The target is the spliceosomal protein DIB1: MSYFLPHLPSGWHVDEAIKSEEDRVVVLRFGHDWDSQCMMMDETLYSVAEKVQNFAVIYLVDITEVPDFNKMYELYDPCTVMFFYRNKHIMIDLGTGNNNKI

The starting antibody Fv, with VH and VL each numbered sequentially: VH: EVQLVESGGGLVQPGGSLRLSCATSGYTFSDYAMHWMRQAPGKGLEWVAGIIPYNGITSYADSVKGRFTISVDKSKNTLYLQMNSLRAEDTAVYYCARDLTPGRRSATLVFGVWGQGTLVTVSS VL: DIQMTQSPSSLSASVGDRVTITCRASQDVIALLNWYQQKPGKAPKLLIYYADTLESGVPSRFSGSGSGTDYTLTISSLQPEDFATYYCQQAKSIPPTFGAGTKVEIK

Predicted starting complex, target first:
Amino acid sequence: MSYFLPHLPSGWHVDEAIKSEEDRVVVLRFGHDWDSQCMMMDETLYSVAEKVQNFAVIYLVDITEVPDFNKMYELYDPCTVMFFYRNKHIMIDLGTGNNNKI
Amino acid sequence: EVQLVESGGGLVQPGGSLRLSCATSGYTFSDYAMHWMRQAPGKGLEWVAGIIPYNGITSYADSVKGRFTISVDKSKNTLYLQMNSLRAEDTAVYYCARDLTPGRRSATLVFGVWGQGTLVTVSS
Amino acid sequence: DIQMTQSPSSLSASVGDRVTITCRASQDVIALLNWYQQKPGKAPKLLIYYADTLESGVPSRFSGSGSGTDYTLTISSLQPEDFATYYCQQAKSIPPTFGAGTKVEIK
């Protein structure tokens, strides 16, 4: 089963998406659709999107078209996934020390 | 010039099958998500299905899941809709449409280019 | 699914009038909201996307606004060629869904 993932076209849309969900986690993939690391991540996100839709929503953000967050969230890696709940960034501890993102 | 031309519409009995084609030209086919919309006579618009040609990811409206199949032939720059187990409520003009902006692995759902439509009538 | 409620269903107006069409979504669509014009016997044509961005070649008398659940298409000075049905459509979630349309008739 394939599932489309929506793009957020501007920094304003990213802010609104983060604020729009009262009870679901907002998952943002920052990067580029053509980037090989993003493509690998997006395959995973496609595969789970329908399964998790009751408690998470997933959006894609192009870091060149939407540069607003690059410095703030240190989006210098080719692919970054961040999690927000009730307008608060959720830190993810994978034991790497990079708790803000994956 | 971007062009989308539907064909394959016609009269078919309930339970029958029909395959619609959308021939495309004037752009790089694999770079844009493609969709089928339909409009029953005198009614509004309904999204039917979408596909990302680059990787083959598809999505369907609940009303057509299991009965309709969206597909592409990249060598012919052509979008298809295979419609099986047709019902009277499937009677509509069917439009193919392309996303406004390119996305090899994503769809914006901003329907920037539309074909002229092809009529499908499902009637006894 | 996100339901789109469009009003009015039809209206008649004179050339030069200001026309306003509204669209309400059943949930916040975060301005991922598009407007289409459809003339009789023709395919829909994209007018406005992302609530307020005019598509190339669309006259400036068309404008869009709104946020959250409430969106508006405005024609500032109605012209004879604006006789058509107008549809809103949300692009936030699958399936993308359309309003029932607003038929604009010129007196």

All structures and binding effects described here are computed predictions, not laboratory measurements.

Problem: VH G50 grazes target F4, and VL Y50 rests against target P9. Identify the impact of VH G50P with VL Y50D on binding.

Solution: Predicted binding falls sharply, and the starting design remains the incumbent. The mutant has no reliable pose. Proline may distort the backbone, while aspartate offers P9 no aromatic face.

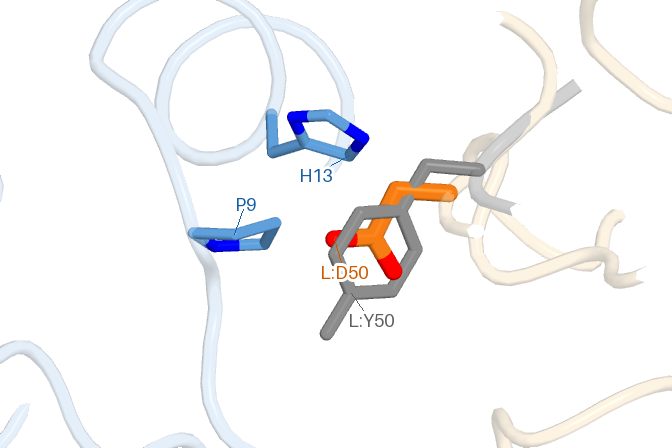
VL Y50D near target P9 and H13, with the old side chain gray, the new one orange and target residues blue. Only one of the repeated predictions is pictured each time, with dashes for its possible hydrogen bonds; the text goes by what most predictions agree on, which may be fewer bonds.

Problem: VH G56 has no steady contact, while VL I94 lies against target F4. Estimate whether VH G56R with VL I94F improves, impairs or maintains binding.

Solution: It likely maintains binding, so the incumbent stays. The arginine finds no partner. VL F94 touches target Y3 as well as F4, suggesting room for a ring but little reward.

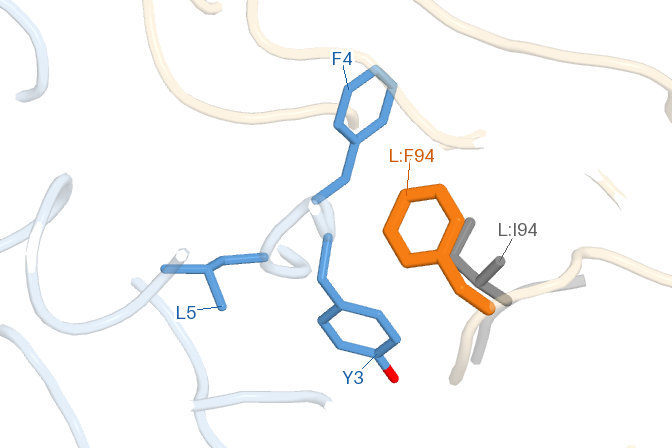
VL I94F with target Y3, F4 and L5.

Problem: VH I57 contacts target S2, F4 and Y46, and VL L32 contacts target P9 and H13. Should you worry about VH I57L with VL L32I?

Solution: Yes, binding is predicted to worsen, and the mutant cannot be placed confidently. Both substitutions preserve size and hydrophobicity, so branching may matter at one or both sites.

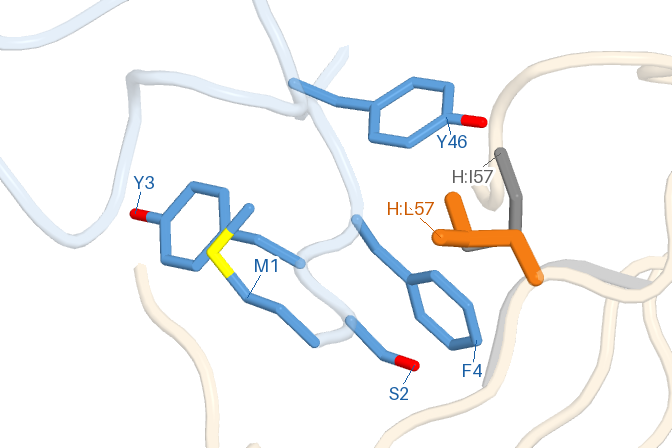
VH I57L with target M1, S2, Y3, F4 and Y46.

Problem: VH R105 lies against target D33 and M39, with a salt bridge to target E43 and a backbone hydrogen bond to target Y46. VL L32 touches target P9 and H13. What happens with VH R105L and VL L32H?

Solution: Binding likely goes far down, and no dependable pose emerges. Leucine cannot form the salt bridge, and histidine brings polarity to a packing site. Either could be responsible.

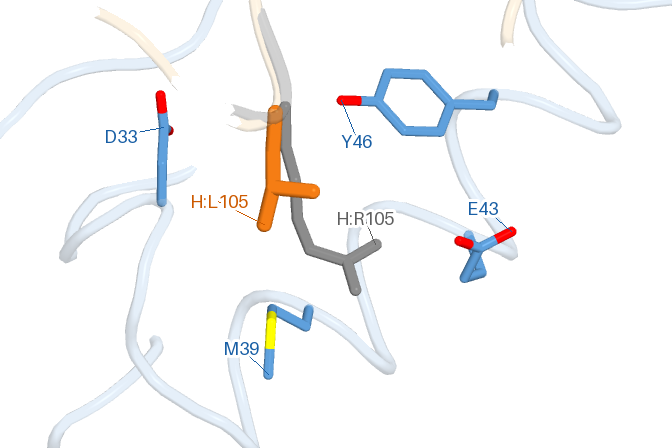
VH R105L overlaid on the incumbent's pose, with target D33, M39, E43 and Y46.

Problem: VL D28 brushes target S20, and VL I94 meets target F4. Identify the impact of VL D28N with VL I94Y.

Solution: Predicted binding is essentially unaffected, and neither substitution is kept. Both contacts persist, although VH R105 loses its backbone hydrogen bond to target Y46. Again, VL position 94 seems to tolerate a ring.

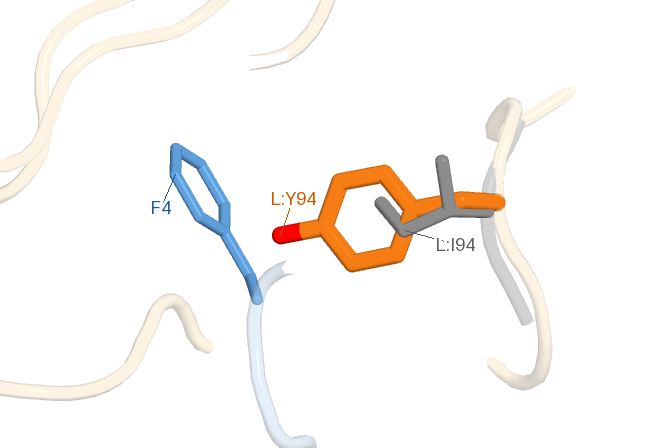
VL I94Y beside target F4.

Problem: VH G56 lacks a steady partner, while VH S106 hydrogen-bonds to target H7 and D33. Estimate whether VH G56N with VH S106G improves, impairs or maintains binding.

Solution: It likely maintains binding, and the incumbent stands. The asparagine stays unengaged, and the new glycine only skims the target. VH R104 and R105 gain backbone hydrogen bonds to target D33, which may offset the missing hydroxyl.

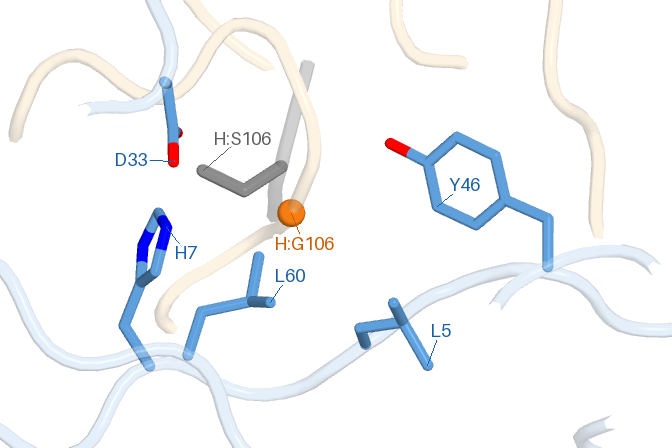
VH S106G with target L5, H7, D33, Y46 and L60.

Problem: VH S106 hydrogen-bonds to target H7 and D33. VL K92 forms a salt bridge with target E21, near the like-charged target R24. Is VH S106N with VL K92W cause for concern?

Solution: Yes, predicted binding is much weaker, with no trustworthy pose. Tryptophan gives up the charge pair, and asparagine may crowd the serine's site.

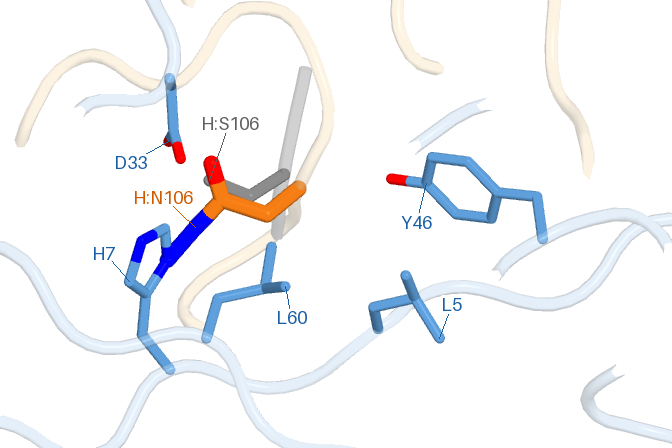
VH S106N with target L5, H7, D33, Y46 and L60.

Problem: VL L32 and Y50 both rest on target P9, and the leucine also meets target H13. What happens with VL L32M and VL Y50H?

Solution: Binding likely goes down. The mutant's placement is uncertain, but a flexible methionine and a smaller, more polar ring may cover P9 less well.

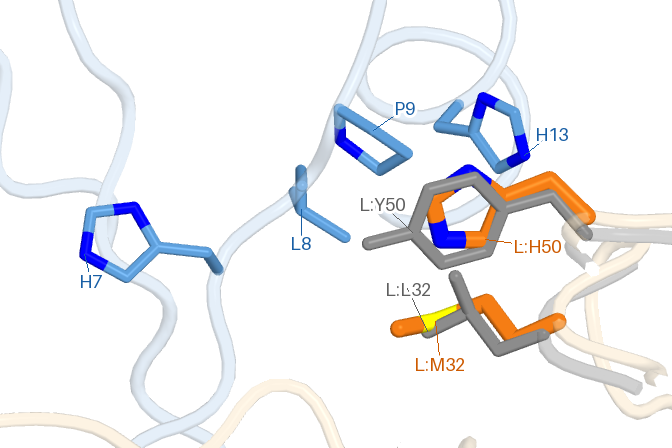
VL L32M and Y50H with target H7, L8, P9 and H13.

Problem: VH G50 lightly touches target F4, and VL K92 pairs with target E21 near target R24. Identify the impact of VH G50I with VL K92R.

Solution: Predicted binding decreases greatly, leaving no convincing pose. Isoleucine may not fit where glycine sits, and arginine, though still positive, may be awkward beside R24.

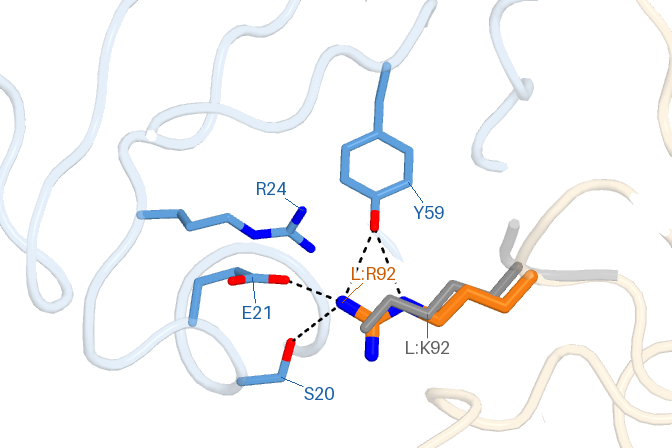
VL K92R with target S20, E21, R24 and Y59.

Problem: VH I57 meets target S2, F4 and Y46, while VL L32 meets target P9 and H13. Estimate whether VH I57F with VL L32T improves, impairs or maintains binding.

Solution: It likely impairs binding severely, and the new contacts cannot be assigned. Phenylalanine may be too bulky, or threonine too short and polar.

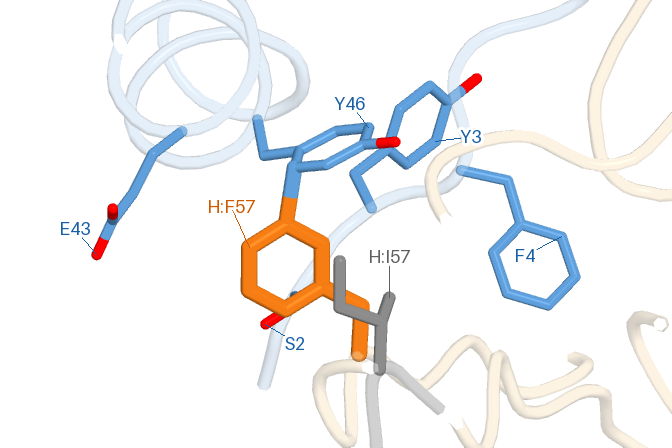
VH I57F with target S2, Y3, F4, E43 and Y46.

Problem: Neither VH T108 nor VL S93 touches the target consistently. Should you worry about VH T108D with VL S93G?

Solution: No, binding is predicted to improve, and this mutant becomes the incumbent. VH D108 sits against target H7 and hydrogen-bonds to it, while VH I57 gains contact with target Y3. A carboxylate suits histidine and plausibly helps, though VL G93, still without a partner, could contribute through loop flexibility.

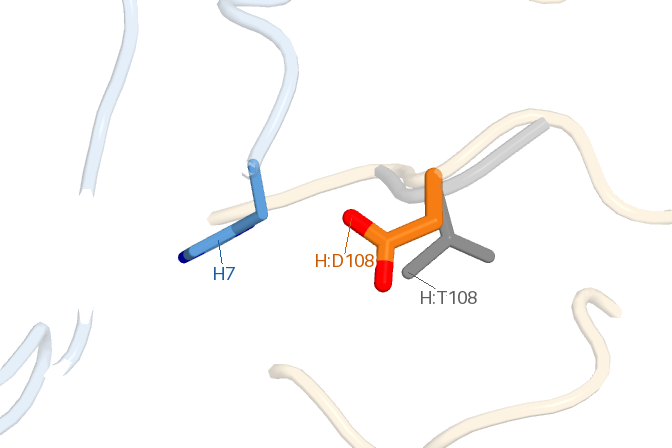
VH T108D beside target H7.

Problem: In the new incumbent, VH A33 has no steady contact, and VH T58 grazes target M1 and F4. What happens with VH A33V and VH T58Y?

Solution: Binding likely goes down. The valine presses against target F4, and the tyrosine brushes target Y3 and F4. These contacts do not explain the decline.

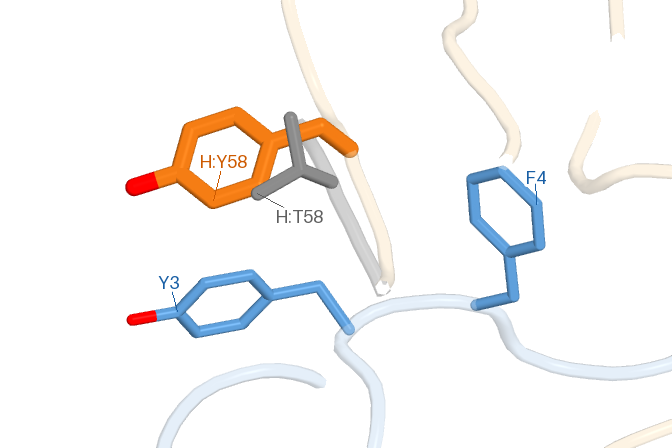
VH T58Y with target Y3 and F4.

Problem: VH H35 and I51 each make marginal contact with target F4. Identify the impact of VH H35L with VH I51F.

Solution: Predicted binding increases, and both substitutions join the incumbent. Neither new residue steadily touches the target. VH L109 now packs against target F4 in place of VH I52 and I57, suggesting that internal repacking repositions the loops.

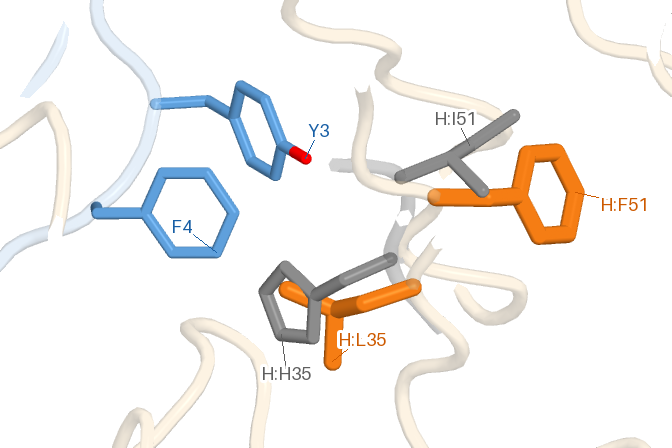
VH H35L and I51F with target Y3 and F4.

Problem: VH A33 lacks a steady partner, and VL I30 lies against target E16, A17 and Y59. Estimate whether VH A33V with VL I30L improves, impairs or maintains binding.

Solution: It likely impairs binding greatly. The leucine keeps all three partners. VH V33 and I52 gain contact with target F4 while VH L109 loses it, so a favorable arrangement may be disturbed, although neither substitution is tested alone.

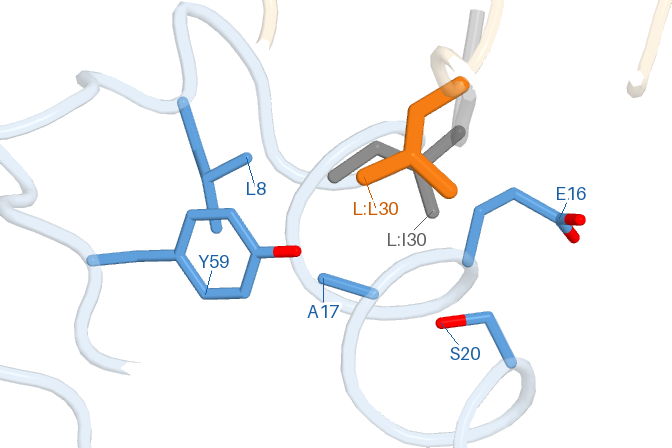
VL I30L with target L8, E16, A17, S20 and Y59.

Problem: VH S59 now has no steady contact, while VL I30 touches target E16, A17 and Y59. Is VH S59M with VL I30L cause for concern?

Solution: Yes, binding is predicted to worsen. The methionine only brushes target Y3, and the leucine loses E16, although VL S67 gains contact with target W12. Isoleucine's shape may suit this helical surface better.

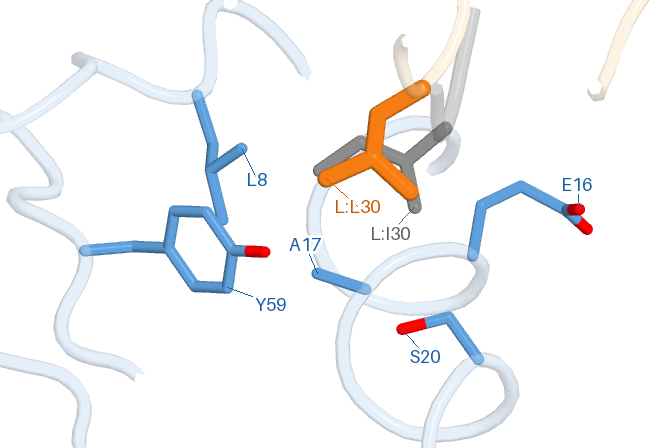
VL I30L among target L8, E16, A17, S20 and Y59.

Problem: VH G50 no longer touches the target steadily, and VL I30 contacts target E16, A17 and Y59. What happens with VH G50L and VL I30V?

Solution: Binding likely drops steeply, and no reliable pose remains. Leucine may overfill the glycine's space, while valine offers less packing surface than isoleucine.

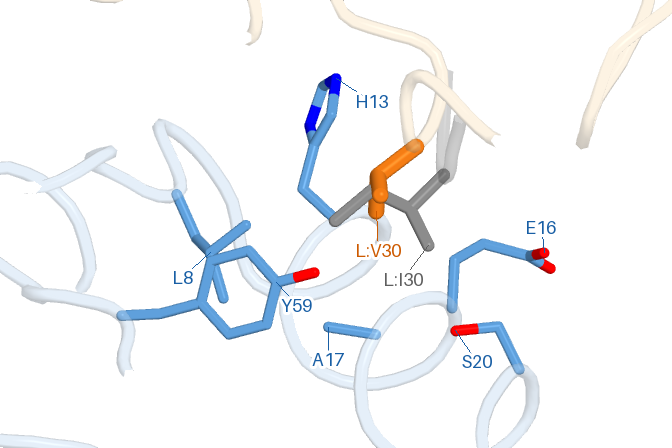
VL I30V with target L8, H13, E16, A17, S20 and Y59.

The best design carries VH H35L, I51F and T108D with VL S93G: VH: EVQLVESGGGLVQPGGSLRLSCATSGYTFSDYAMLWMRQAPGKGLEWVAGFIPYNGITSYADSVKGRFTISVDKSKNTLYLQMNSLRAEDTAVYYCARDLTPGRRSADLVFGVWGQGTLVTVSS VL: DIQMTQSPSSLSASVGDRVTITCRASQDVIALLNWYQQKPGKAPKLLIYYADTLESGVPSRFSGSGSGTDYTLTISSLQPEDFATYYCQQAKGIPPTFGAGTKVEIK

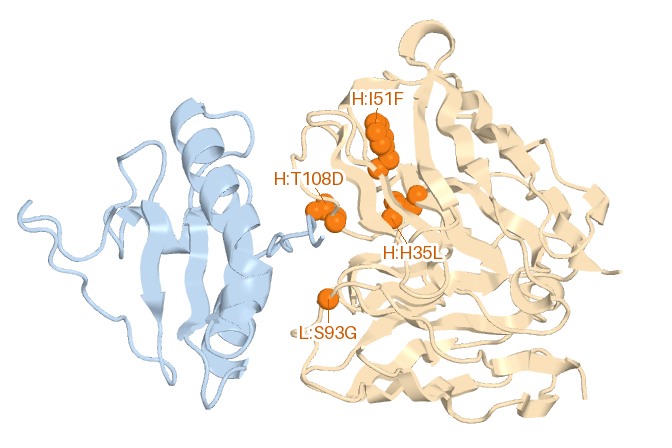
The final complex, with the target pale blue, the binder pale orange and substituted side chains as orange spheres.

This design is predicted to bind far better than the start, with moderate confidence in its interface. The predictions favor hydrophobic cover for target Y3 and F4, supplied by VH I57, VH L109 and VL I94, where aromatic rings also seem tolerated. The VH L35 and F51 pair appears to help indirectly. Polar CDR-H3 residues complement this patch: VH D108 hydrogen-bonds to target H7, VH S106 to the backbone of target L5, and the VH R105 backbone to target D33, while VH R104 forms a salt bridge with target E65. VH Y54 and R105 cover target M39.

On VL, the predictions favor isoleucine at 30 against target E16, A17 and Y59, alanine at 31 against target W12, and leucine at 32 with tyrosine at 50 over target P9. They disfavor mutants that enlarge VH G50 or A33, replace VH I57 or R105, or replace VL I30, L32, Y50 or K92, often even conservatively. Because the substitutions come in pairs, each single-position warning is an inference.